# Minibinder mutations against a TetR-like protein from Lachnospira eligens

The target was a TetR-like C-terminal domain-containing protein from Lachnospira eligens.

Target sequence: MWTGNIRSSFYCRRIISGDETYSKAASVIIEYRAAVIHVYNSRNRDIIEKYLHNTTEYLVGLFVKKYCKGHKLTEDDREYITCFYSYSIVGIVSRWIGEGMPPYDKDLIKRFSESFDATIDTMINLCEANN

Starting binder: MEEIIEEALEFLEEAVEEAKEEAPKENSPTLSFIYYLLYFQASNLRGAVFLFAASKNGDDSKKIKKALKKLAKKKQKKAEKFIDKLDDDE

The predicted pose of the binder on its target:
């Protein structure tokens, strides 16, 4: 069976790719690009996309929750704010995968991060004011 | 067949730890979070490809679904630790 060689391959690739900060996400799977694209465009795509979406939304919710501390927000408010940012991130990730996982645009990720930082307090205050 | 799935889950756990080690700590907690999320999802997709290849027929969506469900539970705890730490050094 192939399992032992696969473990060794992943471990070696991790070591090799440790030097580039902003392109490391892409480098994790670059060696398997054709196989990743094949699986993503197969009949398994719906299952994988739902998993990626659900885990992204969960993680964004955990991150947004840190900003919601000390605010009087309903559960619906927190879910709305989380959903708002999650669709943007899921769109970025899904598009990147669909394009064949090119080296990602560091400027796009940085701009998204700056946009989040500029808007998150406003989003929270708007939700809180409407309660 | 179960041995293959367990070994694949070990690779996915290593991929999660890789994402934690390789995600840069930026001055911006948001940028650090986004970079971690990209590594996390890239590692998930790599794991899914491994499970697909290990299934021998390439179309075993039931095994992929089960493995991803188990992995989602394990990753939740690890992701919580990473996200909690993003602001601790400030």
């Amino acid at each position: 069976m192939w399992t032992g060689n696969i473990r060794s391959s992943f471990y070696c690739r991790r070591i090799i790719s440790g030097d580039e900060t902003y392109s490391k996400a892409a480098s994790v799977i670059i060696e398997y690009r054709a196989a990743v694209i094949h699986v993503y465009n197969s009949r398994n795509r719906d299952i994988i996309e739902k998993y990626l979406h659900n885990t992204t939304e969960y993680l964004v919710g955990l991150f947004v929750k840190k900003y919601c501390k000390g605010h009087k927000l309903t559960e619906d408010d927190r879910e709305y704010i989380t959903c708002f940012y999650s669709y943007s991130i899921v769109g970025i990730v899904s598009r990147w995968i669909g394009e064949g996982m090119p080296p990602y645009d560091k400027d796009l990720i940085k701009r998204f991060s700056e946009s989040f930082d500029a808007t998150i307090d406003t989003m929270i205050n708007l939700c809180e004011a409407n309660n | 067949m179960e041995e293959i799935i367990e070994e694949a889950l070990e690779f996915l756990e290593e991929a999660v730890e890789e994402a934690k080690e390789e995600a840069p700590k930026e001055n911006s907690p948001t940028l650090s979070f986004i970079y971690y999320l990209l590594y996390f999802q890239a590692s998930n997709l790599r794991g899914a490809v491994f499970l697909f290849a290990a299934s021998k027929n390439g179309d075993d969506s039931k095994k992929i679904k089960k493995a991803l469900k188990k992995l989602a539970k394990k990753k939740q705890k690890k992701a919580e630790k990473f996200i909690d730490k993003l602001d601790d050094d400030e």

All structures and binding effects described here were inferred by computation, and none was measured.

## Helix 2 and its neighbours

Trial 1 introduced L37I/Q41D into the starting design, our initial reference, and the result was a decline in predicted binding. On binder helix 2, Leu37 had rested against the target's Thr56, Leu59 and Ile89, while Gln41 had hydrogen-bonded to its Thr55, Thr56 and Leu52 backbone. The variant could not be placed reliably, leaving no new contacts to read. A short, charged aspartate may have been costly in such a greasy setting, but the isoleucine could also have contributed. Neither was kept.

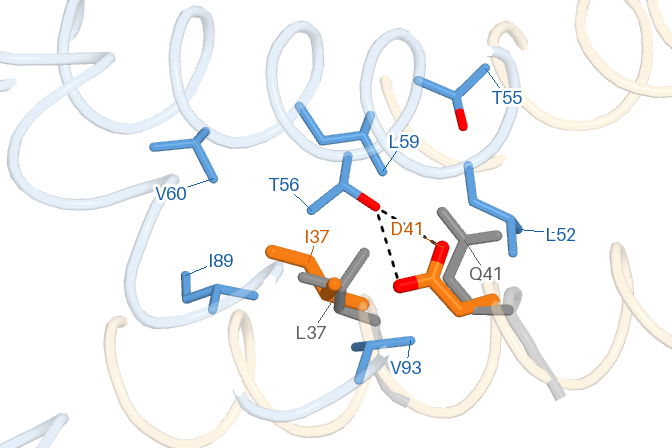
L37I/Q41D near target Leu52, Thr55, Thr56, Leu59 and Ile89, with old side chains gray, new ones orange and target residues blue. The close-ups each come from a single predicted structure, whose polar contacts are dashed; the text goes by what most predictions agree on, which may be fewer bonds.

In trial 2, the Y39F/K65Y variant's predicted affinity was maintained. Binder Phe39 still lay against target Ala25, though without the tyrosine's hydrogen bond to that backbone. On helix 3, Tyr65 settled onto target Ile47, which the lysine had only grazed. Either both changes mattered little or they cancelled, and the reference stayed as it was.

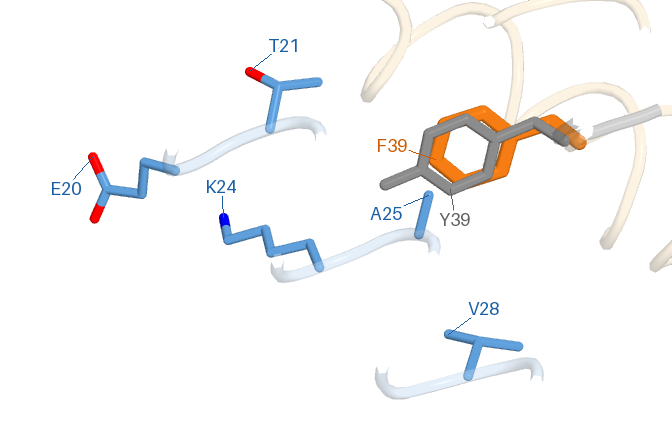
Y39F beside target Thr21, Lys24, Ala25 and Val28.

Following I64L in trial 3, the binder was predicted to bind more strongly. Ile64, on helix 3, had scarcely reached target Asn44, whereas leucine packed against it. The pose shifted, bringing binder Phe40 onto target Thr55 and the binder's Gly58 backbone into a hydrogen bond with target Asn44, while binder Leu45 left target Val36 and Ile97. Leucine branches farther from the backbone and suits helices better, which may have helped this end settle. The variant became the reference.

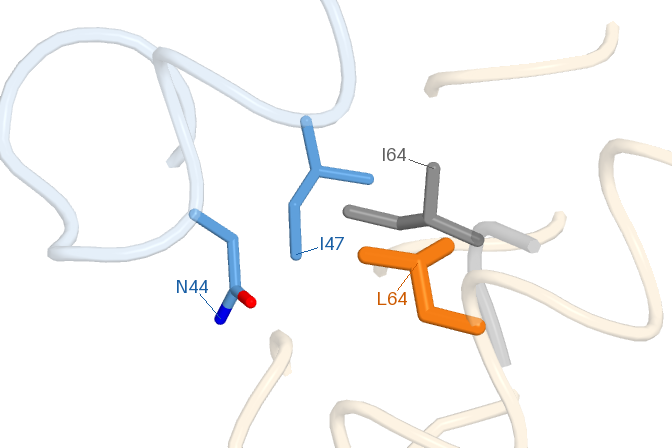
I64L by target Asn44 and Ile47, with the old binder laid onto the new pose.

Judged against that reference, the E10Y variant of trial 4 had a firmer predicted hold. Neither glutamate nor tyrosine at this helix 1 position touched the target consistently. Elsewhere, binder Leu68 gained target Ile47, and binder Gln41 lost its hydrogen bonds to target Leu52 and Thr55. These contacts did not explain the improvement, but E10Y was carried forward.

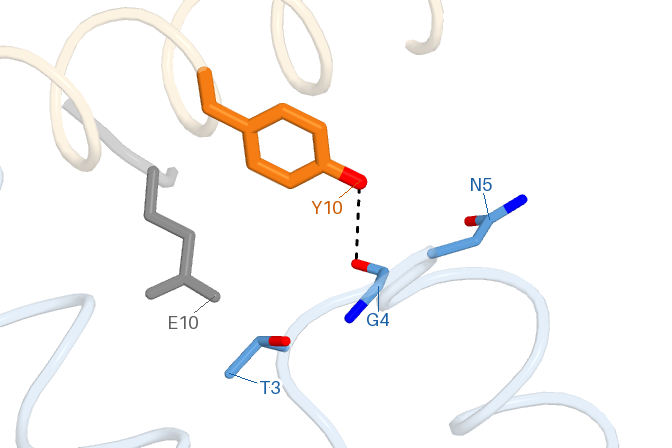
E10Y with target Thr3, Gly4 and Asn5, the old binder overlaid on the new pose.

Trial 5 introduced L38G and produced no real shift in predicted binding. Leu38, on binder helix 2, had packed against target Val93, and glycine only brushed target Ala25. The binder repositioned, its Glu22 and Tyr39 meeting target Lys24 as its Leu31 left target Ser113. The leucine therefore seemed dispensable, perhaps because other contacts compensated. The reference was unchanged.

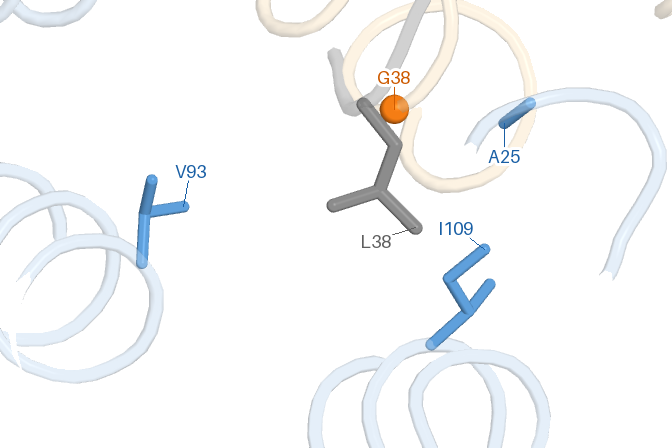
L38G among target Ala25, Val93 and Ile109.

## The ends of helix 2 and the helix 1 flank

In trial 6, the I34Q/F52W variant's predicted affinity increased. Near the start of binder helix 2, Ile34 had packed against target Ile89, Ile109 and Ser113; glutamine hydrogen-bonded to Ser113 and lay against both it and Phe116. At the far end, binder Trp52 kept the phenylalanine's contacts with target His38 and Val39, gave up Ser42 and Ile48, and added packing and a hydrogen bond with target Asn44. Both new side chains could combine packing with polar bonding, a plausible advantage, though the pose also moved and their contributions were not separated. Both entered the reference.

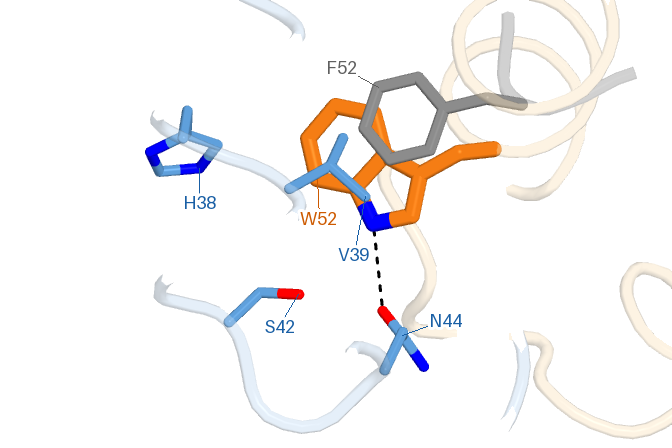
F52W with target His38, Val39, Ser42 and Asn44, the old binder superposed on the new pose.

Following E7Y in trial 7, the binder was predicted to bind about as strongly as before. Glu7 on helix 1 had lacked a steady partner, and tyrosine reached target Val28. As the pose shifted, binder Ala8 met target Tyr32, but binder Tyr35 and Leu38 came away from target Tyr22. The new packing apparently just replaced the old, and E7Y was not kept.

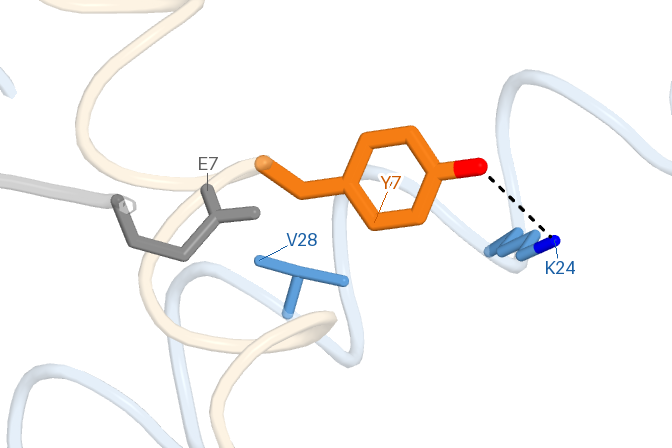
E7Y near target Lys24 and Val28, with the old binder laid onto the new pose.

Compared with the reference, the Y10H/F33V/A48L variant of trial 8 had a looser predicted hold. On binder helix 2, Phe33 had spanned target Leu59, Val60, Phe63 and Phe116, of which valine retained only Phe63. Binder Leu48 added target Leu52 to the alanine's contacts with Ile48 and Tyr51, while His10, like the tyrosine, had no steady partner. Removing the ring from that hydrophobic patch was the most visible cost, but the pose shifted and any of the mutations could have contributed. All were dropped.

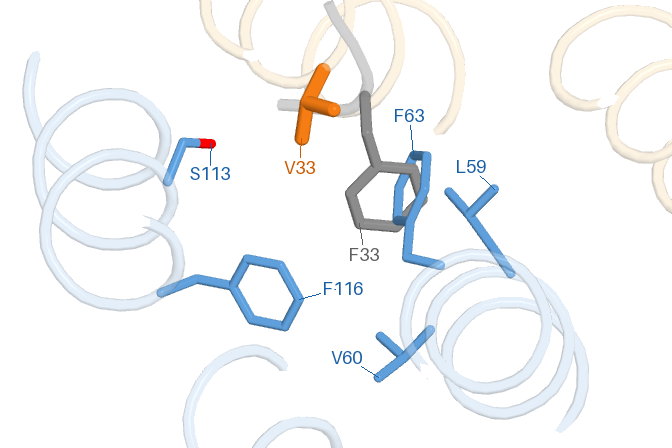
F33V facing target Leu59, Val60, Phe63 and Phe116.

## The middle of helix 2 and helix 3

Trial 9 introduced N44A/Q76H, and the result was a steep decline in predicted binding. The binder's Asn44, midway along helix 2, had hydrogen-bonded to target Tyr51 and Thr55 and packed against Tyr51 and Leu52. Its Gln76, on helix 3, had rested on target Tyr58. No trustworthy pose emerged for the variant. Alanine cannot make those side-chain hydrogen bonds, which suggested a cause without clearing the histidine. The reference stood.

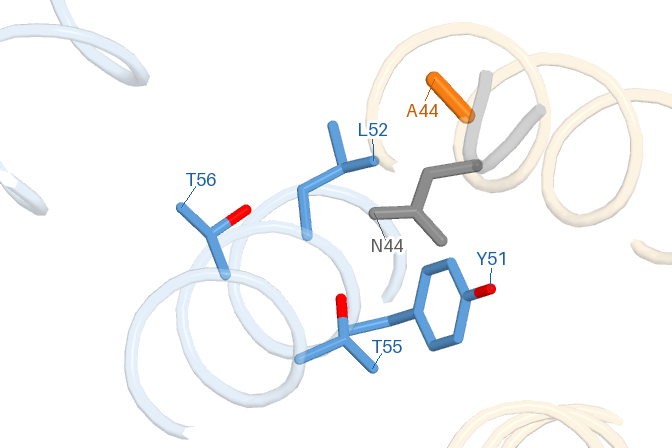
N44A by target Tyr51, Leu52, Thr55 and Thr56, with the variant laid onto the earlier design's pose.

In trial 10, the L38G/Q41I/S61E variant's predicted affinity rose. Binder Gly38 gave up the leucine's packing on target Tyr22 and Ile109, and binder Gln34 now hydrogen-bonded to Tyr22, perhaps using the vacated room. Binder Ile41 exchanged a hydrogen bond with target Thr56 for hydrophobic contact with Ile89. On helix 3, where Ser61 had hardly touched the target, glutamate formed a salt bridge with target Arg43, hydrogen-bonded to Asn44 and packed on Ile47. L38G alone had been neutral in an earlier background, hinting that the other mutations or the combination mattered. All three joined the reference.

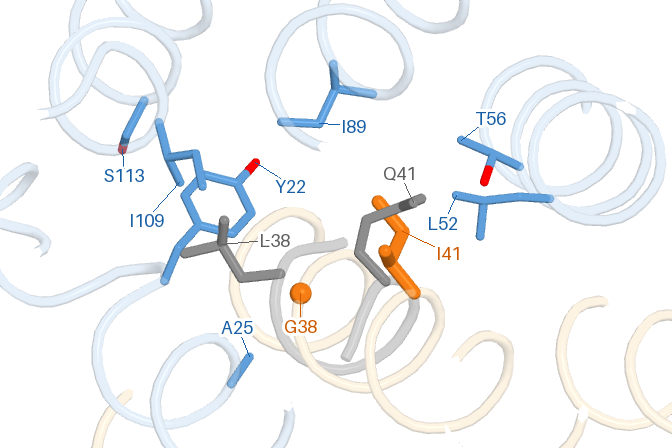
L38G and Q41I among target Tyr22, Ala25, Thr56, Ile89 and Ile109.

Following S43V in trial 11, predicted binding was about as strong as before. Neither serine nor valine at this helix 2 position engaged the target steadily, so the added hydrophobic surface presumably had nothing to cover. Nearby, binder Leu45 traded target Ile97 for Val36. The mutation was left behind.

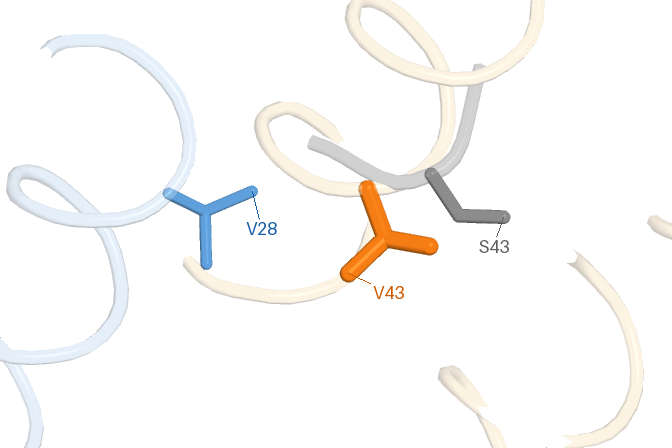
S43V shown with target Val28.

Against the reference, the F40V variant of trial 12 had a far looser predicted hold. Phe40, on binder helix 2, had covered target Thr55 and Leu59, and valine reached only Leu59. The pose shifted too, pulling binder Thr30 off target Tyr67 and Phe116, and binder Phe33 off Leu59. Despite some new contacts elsewhere, the ring seemed to have been bracing a whole stretch of the helix. Phe40 was retained.

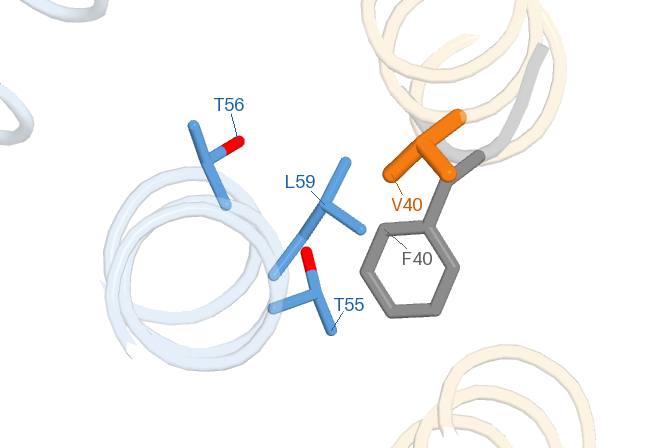
F40V against target Thr55, Thr56 and Leu59.

Trial 13 introduced L45M, with no appreciable shift in predicted binding. Leu45 on binder helix 2 had touched target Ile29, Leu52 and Ile97; methionine kept Leu52 and took up Val36 in place of the others. This hydrophobic pocket appeared to accept either similarly sized side chain. The reference kept its leucine.

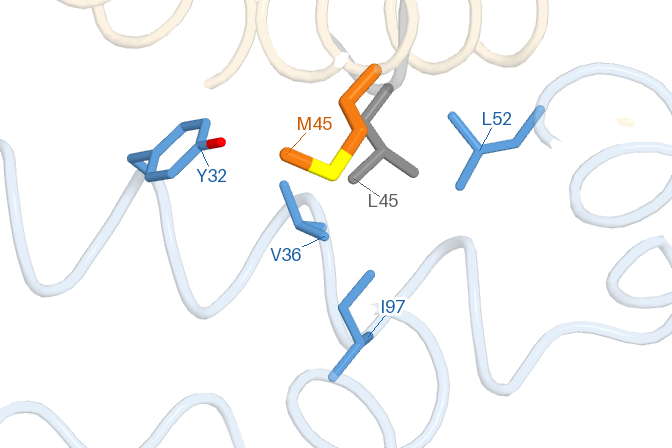
L45M among target Tyr32, Val36, Leu52 and Ile97, with the old binder overlaid on the new pose.

## Around target Tyr51, Ser113 and Lys66

In trial 14, the L71S variant's predicted affinity held steady. Leu71 on binder helix 3 had packed against target Tyr51, and serine both touched and hydrogen-bonded to it. Meanwhile, binder Asn44 lost its own hydrogen bond to that tyrosine, so the variant may simply have swapped one polar partner for another. It was not adopted.

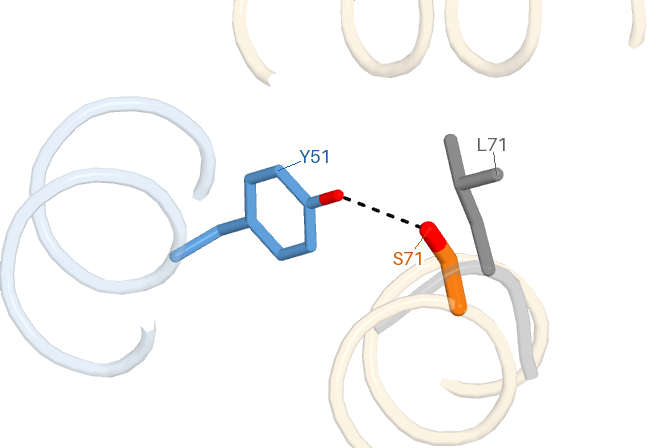
L71S beside target Tyr51.

Following Q34L in trial 15, the binder was predicted to bind more weakly. Its Gln34 had hydrogen-bonded to target Tyr22, Asp117 and the Ser113 backbone while also packing on Phe116. Leucine touched target Phe112 and Ser113 but could make none of those bonds. This single mutation suggested that the site preferred an amide to a purely hydrophobic side chain, consistent with the earlier gain when I34Q accompanied F52W. Gln34 stayed.

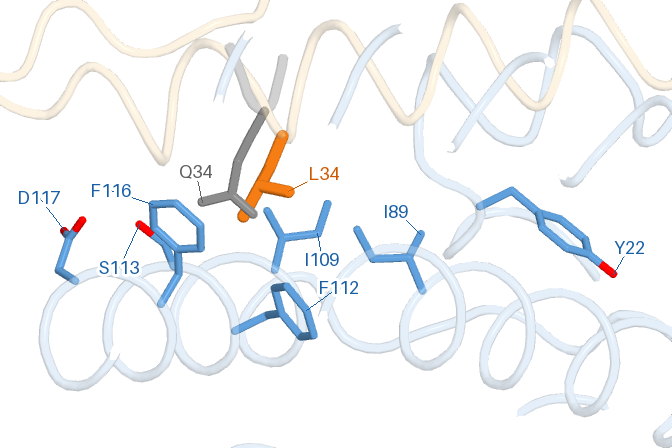
Q34L near target Tyr22, Phe112, Ser113, Phe116 and Asp117.

Judged against the reference, the D87E variant of trial 16 had a predicted hold that was neither firmer nor looser. Asp87, in the binder's tail beyond helix 3, had no steady contact, whereas the longer glutamate reached target Lys66 and formed a salt bridge. A peripheral ion pair competing with water often gains little, which may have applied here. The mutation was not kept.

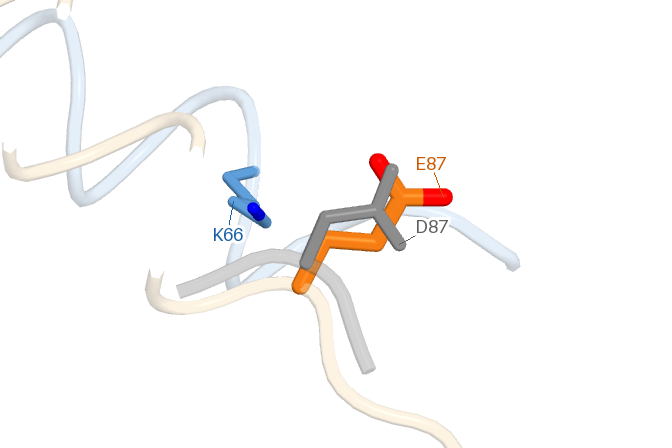
D87E next to target Lys66.

## The whole interface

The best design was the one from trial 10, carrying E10Y/I34Q/L38G/Q41I/F52W/S61E/I64L. Its complex was modelled with confidence, and it was predicted to bind far better than the start.

Final binder: MEEIIEEALYFLEEAVEEAKEEAPKENSPTLSFQYYLGYFIASNLRGAVFLWAASKNGDDEKKLKKALKKLAKKKQKKAEKFIDKLDDDE

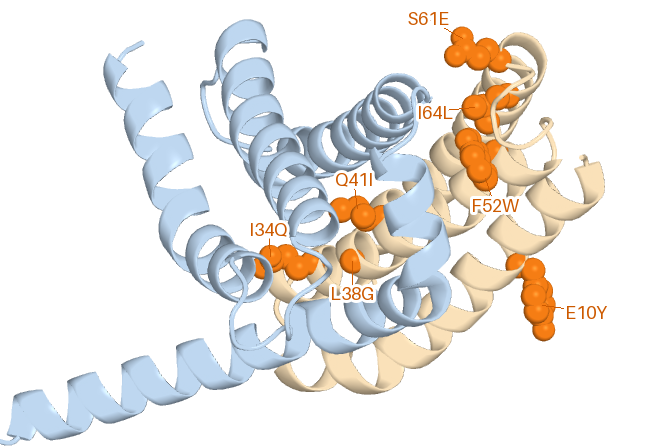
The whole final complex, with the target pale blue, the binder pale orange and side chains that differ from the start as orange spheres.

The predictions favored a hydrophobic face on binder helix 2, with a large aromatic at position 40 over target Thr55 and Leu59 and, less certainly, another at 33 over Leu59, Val60, Phe63 and Phe116. Binder position 45 took leucine or methionine, 41 accommodated isoleucine against target Ile89, and 38 needed no side chain.

They also favored well-matched polar groups: glutamine at binder position 34 among target Tyr22, Ser113 and Asp117, and probably asparagine at 44 against target Tyr51 and Thr55. Around the target's Arg43–Asn44 loop, binder Leu64 helped on its own, while Trp52 and Glu61 belonged to favorable combinations. Binder Tyr10 helped for no evident structural reason.

The predictions argued most clearly against shrinking binder Phe40 to valine or replacing Gln34 with leucine. Valine at 33, aspartate at 41 and alanine at 44 also looked best avoided, though each was tried only alongside other mutations. Extra peripheral contacts with target Val28 or Lys66 brought no predicted benefit by themselves.